A nanobody against a Streptomyces STAS domain-containing protein

The target is a STAS domain-containing protein from Streptomyces.

Target sequence: MPPSYEPLHVEIVSLRDHVLVRVRGELDCDTGPDLFATLAPLAHHRVELDFSQVHFMDSTGLNILRSQRRASRQAGGDLCLRLYTPPVRRVLDVTRTFDYLTAPCDA

Starting nanobody, numbered sequentially along the chain: EVQLVESGGGLVQPGGSLRLSCAASDYISSFLFVGWYRQAPGKGREFVAAILSDGGTSYADSVKGRFTISRDNSKNTVYLQMNSLRAEDTAVYYCAALPSRRAQKPYWGQGTQVTVSS

Here is the predicted structure of the unmutated complex.
């Protein structure tokens, strides 16, 4: 029997001049508020997201990422998606947001 | 497990003030952040303000200059001082916290209602 995946988990790896946030699990309307709550306080930081263990993302998750990148740039920080999975990549391709979200963070 | 309890909500006239409290069941000095979020009826949850473990603060543009977040580690409490309140500040206010860098997810309070009306 394969191991069960938790709905969503977040981990903040560094909190100096830039922040790496590792996320795993599934990102949807039930788990999105946890990701939003984690990212919103970091708007002044340069945040890189590691989604290499995110196995599902829907439009709620996409909207959180887009809105947060916009808010972070307005606040003097940035947010970019550094690593991702094929399911996440497909959502970004279909919505034509891949270039926007994966463009490297500005210094 | 961390428990967060919000208090201080109520009914206030436009231009008035309220002070919200978020009391934690564990030492907040070790928390990566403690923040306030709000949700008006029929709308999504919105970020308001946060205080990070290093004392840094972050505010939504809509509240800058009117709201002040602060922390009292001896009382395990984070405060949100809300001045110059407007009708659009009406919402349920939630406290949320991430206890450490390795925490799996934030903990949420139950919420406290703030109503600004004449």

All structures and binding outcomes here are computed predictions, not measurements.

The first variant is Arg102Gly + Ala103Phe, in the binder's CDR3. Arg102 has no steady contact, and Ala103 only grazes the target's Val10. The variant looks like a better predicted binder than the starting design, and both changes are kept. Phe103 lies across the target's strand residues His9, Val10, Glu11, Arg22 and Arg24, while Gly102 makes little contact. The ring probably covers a surface that alanine cannot reach, though neither change is tested alone.

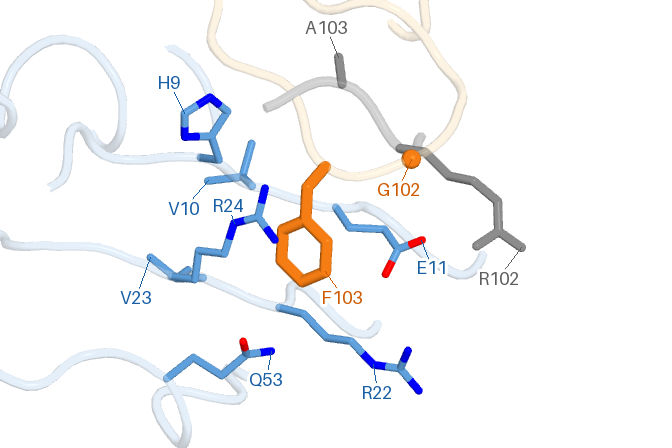
Ala103Phe and Arg102Gly near target His9 to Glu11 and Arg22 to Arg24, with old side chains gray, new ones orange and target residues blue. The close-ups each come from a single predicted structure, whose polar contacts are dashed; only those that persist from model to model count as bonds in the text.

Leu52Phe changes a CDR2 residue that brushes the target's Pro41, Leu42 and His45. With it, the predicted association seems to improve over the best design so far, and it is carried forward. Phe52 packs against Pro41 and Leu42, suggesting that the larger ring closes a gap beside this nonpolar loop.

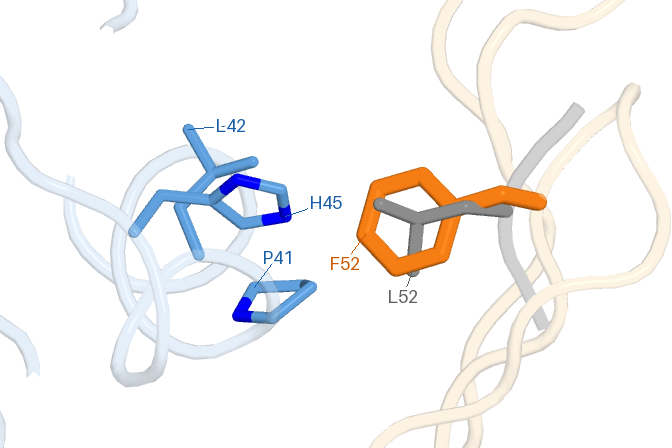
Leu52Phe beside target Pro41, Leu42 and His45.

In Tyr59Arg + Gly102Leu + Pro106Ser, the old Tyr59 (CDR2) grazes target His44, Gly102 grazes Val10 and Glu11, and Pro106 (CDR3) rests on Asp34. Predicted binding is greatly diminished. Leu102 reaches Glu11 and Ser106 hydrogen-bonds to Asp34, but the binder's Leu98 slides from target Val10 and Ile12 to the helix at Ala37 and Thr38. Replacing both glycine and proline may reshape CDR3.

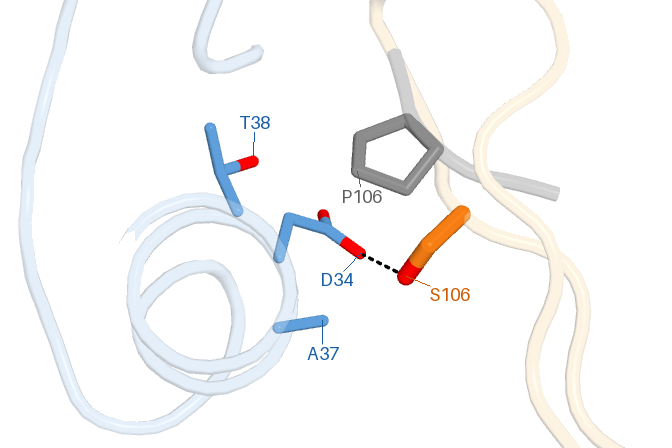
Pro106Ser beside target Asp34, Ala37 and Thr38.

Leu98Asp + Phe103Leu alters two CDR3 residues: Leu98 sits on target Val10 and Ile12, and Phe103 covers the strand surface. This binder is predicted to underperform the best design so far by a wide margin. No reliable pose emerges, so the cause is uncertain, but a carboxylate would be poorly suited to leucine's nonpolar neighbors.

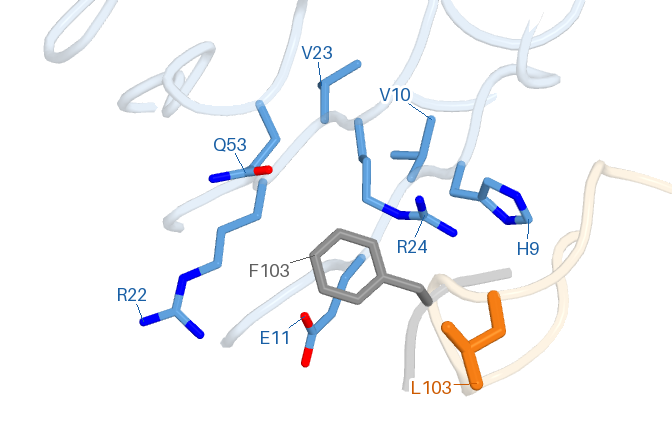
Phe103Leu with target His9 to Glu11 and Arg22 to Arg24.

Leu98Ile + Gly102Asp + Phe103Met changes the same two residues and the glycine near target Glu11. Given these changes, the variant is expected to fall short of the best design so far. Met103 keeps the ring's partners, but Ile98 moves to target Ala37 and Thr38, and Asp102 lies close to Glu11. Repulsion between the two acids is one plausible cost.

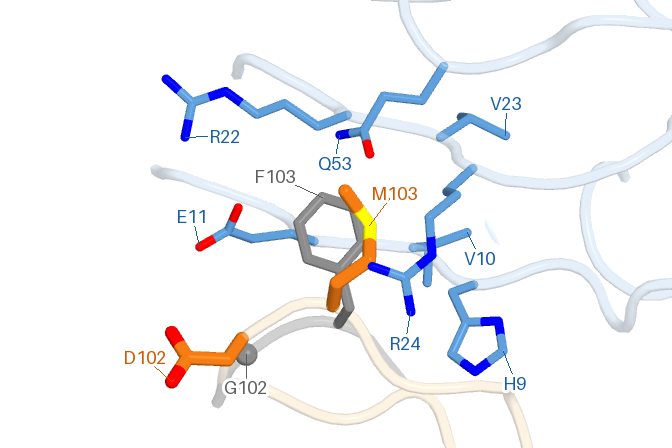
Phe103Met and Gly102Asp near target Glu11, Arg22 and Arg24.

Lys105Arg replaces a CDR3 lysine that packs against target Pro7 and forms a salt bridge with Asp34. With arginine included, the binder should track the best design so far closely, and lysine stays. Arg105 makes the same contacts, as suits another long, positive side chain.

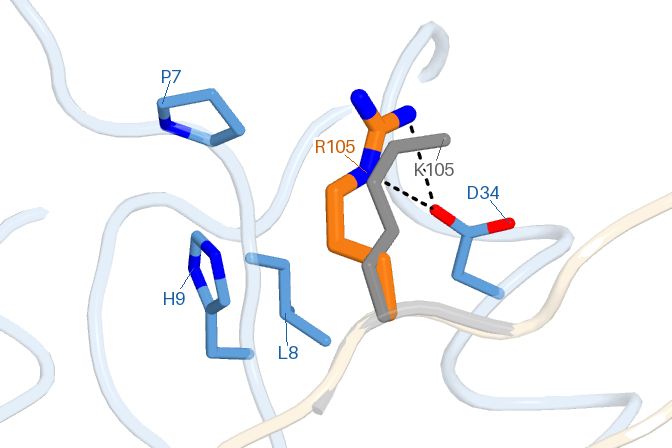
Lys105Arg near target Pro7 and Asp34.

Phe103Asp + Lys105Arg replaces both the ring on the target strands and the lysine paired with target Asp34. The variant looks like a worse predicted binder than the best design so far. Asp103 only skims Val10, Arg105 keeps the salt bridge but leaves Pro7, and binder Leu98 loses Val10 and Ile12. Since Lys105Arg alone is neutral, the lost ring is the likely cause.

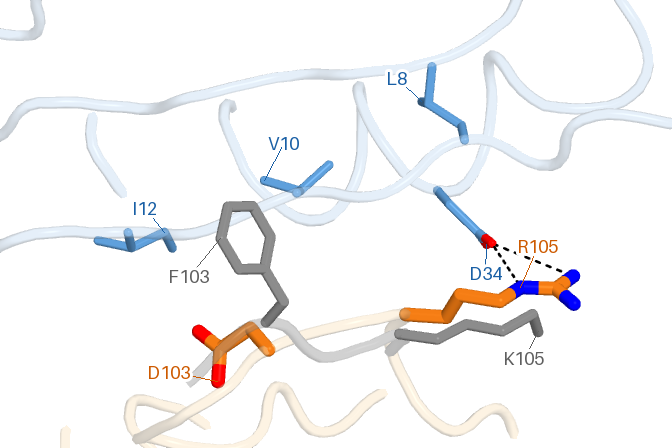
Phe103Asp and Lys105Arg with target Leu8, Val10, Ile12 and Asp34.

Gln104Ser shortens a CDR3 residue whose backbone hydrogen-bonds to the backbone of target Val10. With it, the predicted association seems to deteriorate. The backbone bond passes to binder Phe103, and Leu98 slips from Val10 and Ile12 to Thr38. Glutamine may help to align the loop along the strand.

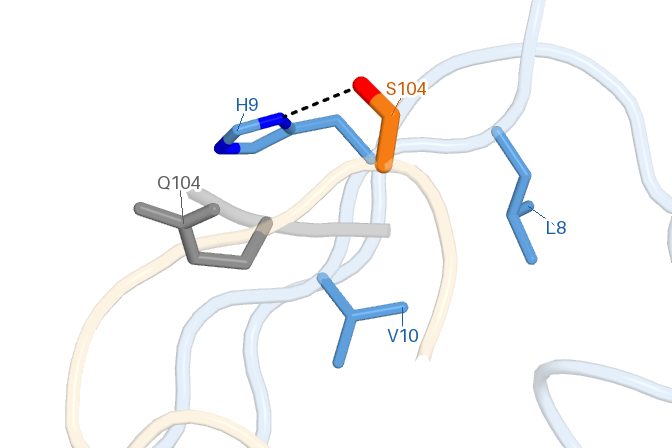
Gln104Ser beside target Leu8, His9 and Val10.

Ala50Met + Phe103Tyr + Lys105Pro changes the CDR2 alanine against target Pro41, the ring on the strands, and the lysine at Pro7 and Asp34. Predicted binding is sharply diminished. The model finds no dependable pose, so contacts cannot explain this. Crowding by methionine and a backbone constrained by proline are both possible.

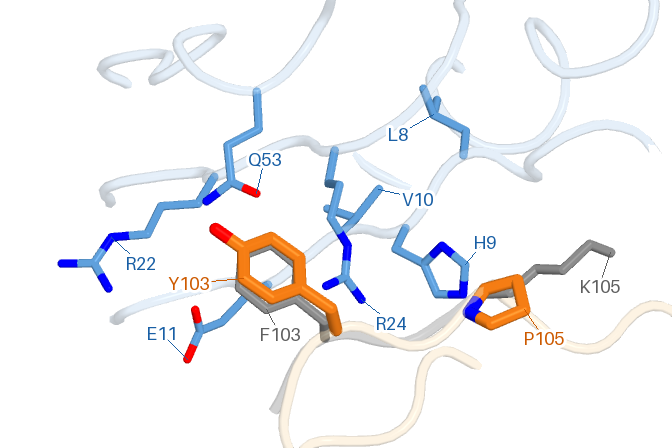
Phe103Tyr and Lys105Pro with target Leu8 to Glu11, Arg22 and Arg24.

Lys105Tyr again replaces the lysine touching target Pro7 and Asp34. This binder is predicted to roughly match the best design so far, and the change is not kept. Tyr105 gives up the salt bridge and packs against Pro3, Pro7 and His9, so ring contact apparently makes up for the lost charge pair.

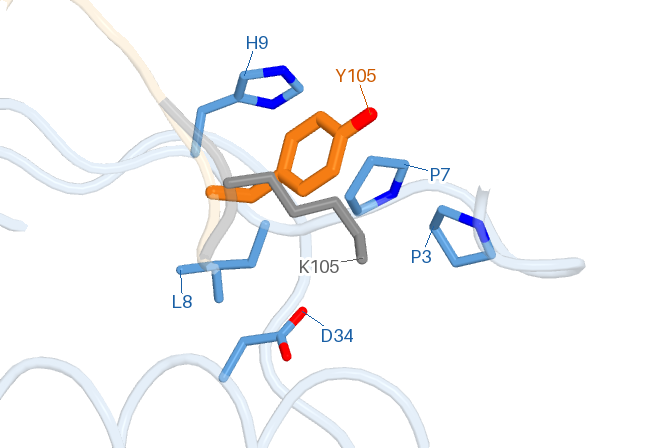
Lys105Tyr near target Pro3, Pro7, His9 and Asp34.

Gly102Tyr + Phe103Ala + Gln104Ser rewrites the stretch that grazes target Glu11, covers the strands and bonds to Val10. The variant is expected to fall short of the best design so far. Ser104 packs against His9, but Tyr102 and Ala103 make only glancing contact, and binder Leu98 leaves Val10 and Ile12. A ring at 102 does not appear to replace one at 103.

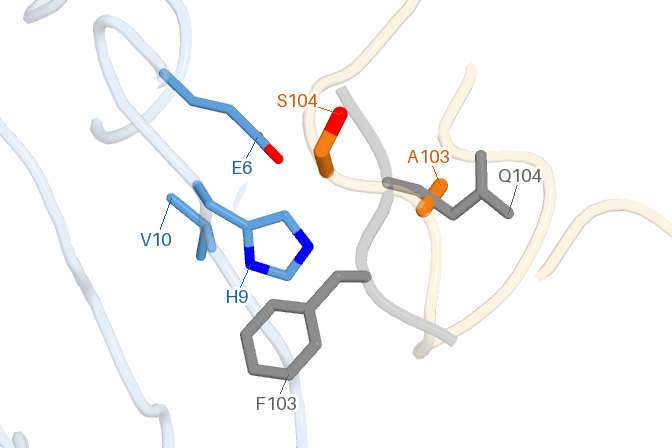
Phe103Ala and Gln104Ser with target Glu6, His9 and Val10.

In Ala50Leu + Phe52Gln + Phe103Trp, the old Ala50 and Phe52 share target Pro41, Phe52 also meets Leu42, and Phe103 covers the strands. With these included, the binder should fall far behind the best design so far. Trp103 retains the strand contacts and adds Val23, and Leu50 still meets Pro41, but Gln52 has no steady partner. The lost CDR2 ring may contribute, as may extra bulk at 50.

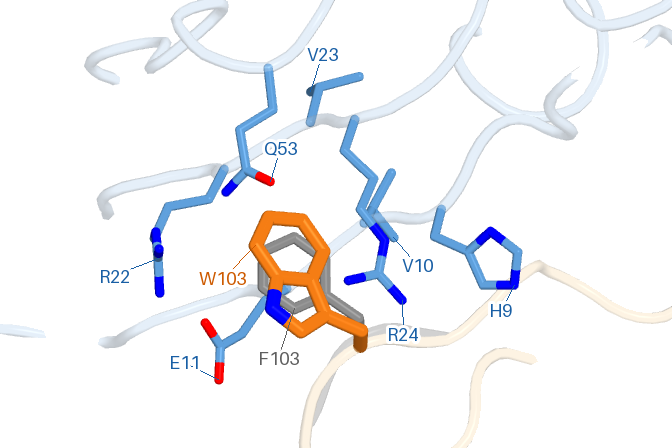
Phe103Trp with target His9 to Glu11 and Arg22 to Arg24.

Ala50Val + Gln104Leu changes the alanine on target Pro41 and the glutamine bonded to Val10. The variant looks like a far worse predicted binder than the best design so far. Both contacts survive, so they do not explain the drop. All variants that enlarge Ala50 fare badly, hinting at limited room, but each includes other changes.

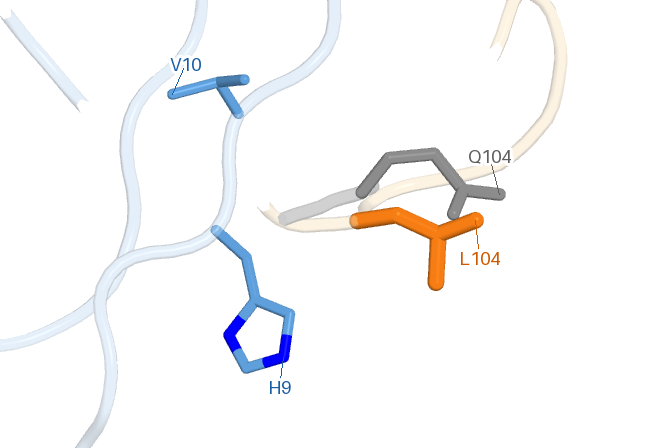
Gln104Leu beside target His9 and Val10.

Phe33Tyr + Gly102Arg alters a CDR1 ring on target Thr38 and Pro41, and the glycine near Val10 and Glu11. With this pair, the predicted association seems to deteriorate. Yet Tyr33 adds contact with Ile12 and a hydrogen bond to the Thr38 backbone, and Arg102 forms a salt bridge with Glu11. These polar gains may not repay the cost of shedding water or losing glycine's flexibility.

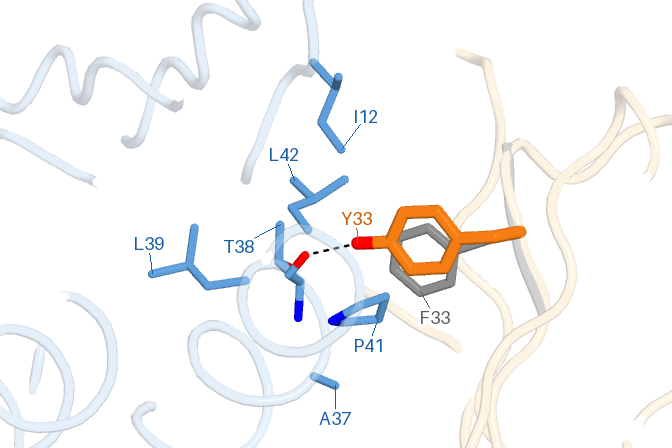
Phe33Tyr among target Ile12, Thr38 and Pro41.

In Leu32Tyr + Leu98Ile + Lys105Arg, the old Leu32 (CDR1) touches target Ile12, Leu98 touches Val10 and Ile12, and Lys105 touches Pro7 and Asp34. Predicted binding is enhanced, and all three changes are kept. Tyr32 stays on Ile12 and hydrogen-bonds to Ser14, Ile98 spans Ile12 and Thr38, and Arg105 retains Pro7 without the salt bridge. The binder's Phe52, Phe103 and Pro106 also gain target His45, Val23 and Val10, respectively. The fit seems closer overall, but no single change can be credited.

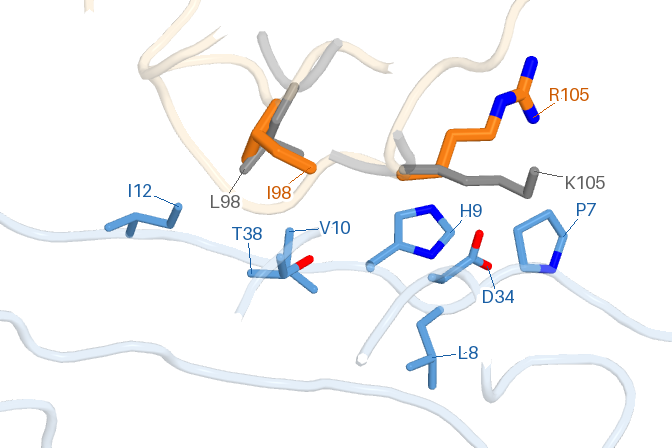
Leu98Ile and Lys105Arg with target Pro7, Val10, Ile12, Asp34 and Thr38.

Phe33Tyr + Ser58Gly + Arg105Lys changes the ring now on target Ile12, Thr38 and Pro41, a CDR2 serine grazing Pro41 and His44, and the arginine on Pro7. This binder is predicted to underperform the best design so far badly. Tyr33 bonds to the backbone of Ala37 and Thr38 but loses Ile12, Gly58 has no steady contact, and Lys105 leaves Pro7. Lost packing may outweigh the new hydrogen bonds.

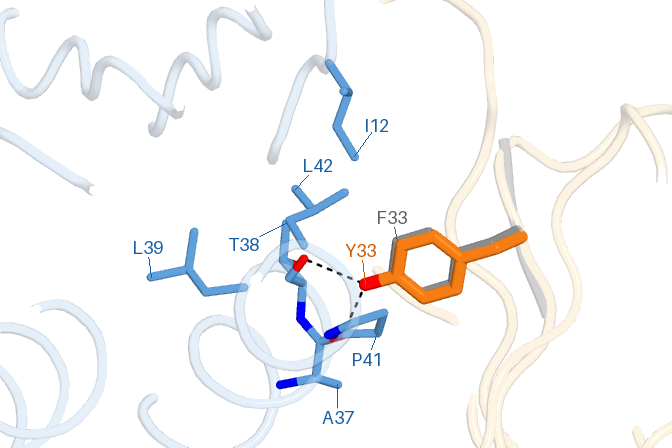
Phe33Tyr near target Ile12, Ala37, Thr38 and Pro41.

Pro106Ala removes the proline resting on target Val10 and Asp34. Given this change, the variant is expected to fall short of the best design so far. Ala106 makes a backbone hydrogen bond to Asp34, but binder Ile98 loses Ile12, Phe103 loses His9 and Phe52 loses His45. As the variant with Ser106 also suggests, proline probably holds CDR3 in shape.

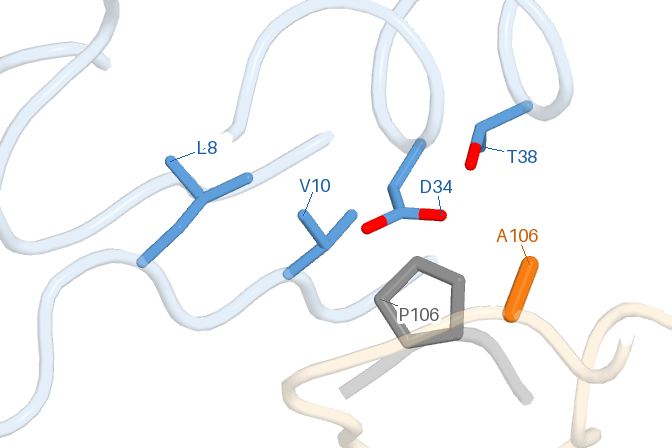
Pro106Ala near target Val10, Asp34 and Thr38.

The best design overall is Leu32Tyr + Leu52Phe + Leu98Ile + Arg102Gly + Ala103Phe + Lys105Arg. It has a confidently modelled interface and is predicted to bind far better than the start.

Final sequence: EVQLVESGGGLVQPGGSLRLSCAASDYISSFYFVGWYRQAPGKGREFVAAIFSDGGTSYADSVKGRFTISRDNSKNTVYLQMNSLRAEDTAVYYCAAIPSRGFQRPYWGQGTQVTVSS

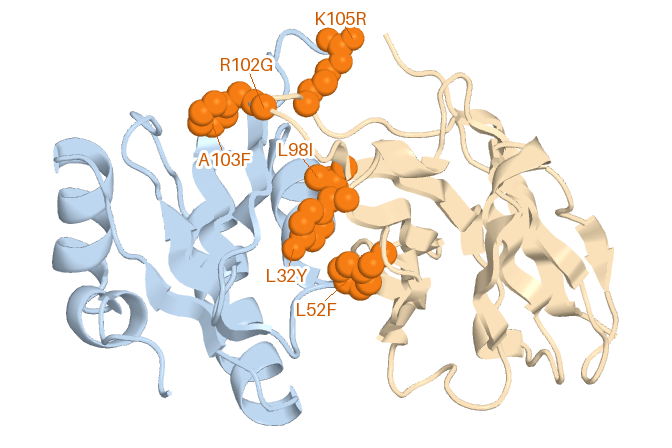
The final complex, with the target pale blue, the binder pale orange and changed side chains as orange spheres.

The predictions favor a binder that packs against both the target's strands and its neighboring helix. That means phenylalanine at 103 over His9 to Glu11 and Arg22 to Arg24, phenylalanine at 52 against Pro41 and Leu42, and leucine or isoleucine at 98 reaching Ile12. In CDR1, Tyr32 meets Ile12 and Ser14, while Phe33 spans Ile12, Thr38 and Pro41. The framework residues Tyr37, Phe47 and Trp108, never varied, cover the target from Pro33 to Pro41. Gln104 and Pro106 appear to position CDR3, and small residues seem preferable at 50 and 102. Position 105 accepts lysine, arginine or tyrosine near target Pro7.

The predictions disfavor shortening Gln104 to serine, replacing Pro106 and placing a small residue at 103. Acids at 98, 102 or 103, bulk at 50 and tyrosine at 33 also look unfavorable, though they appear only in combinations. An added hydrogen bond or salt bridge is not enough by itself to improve predicted binding.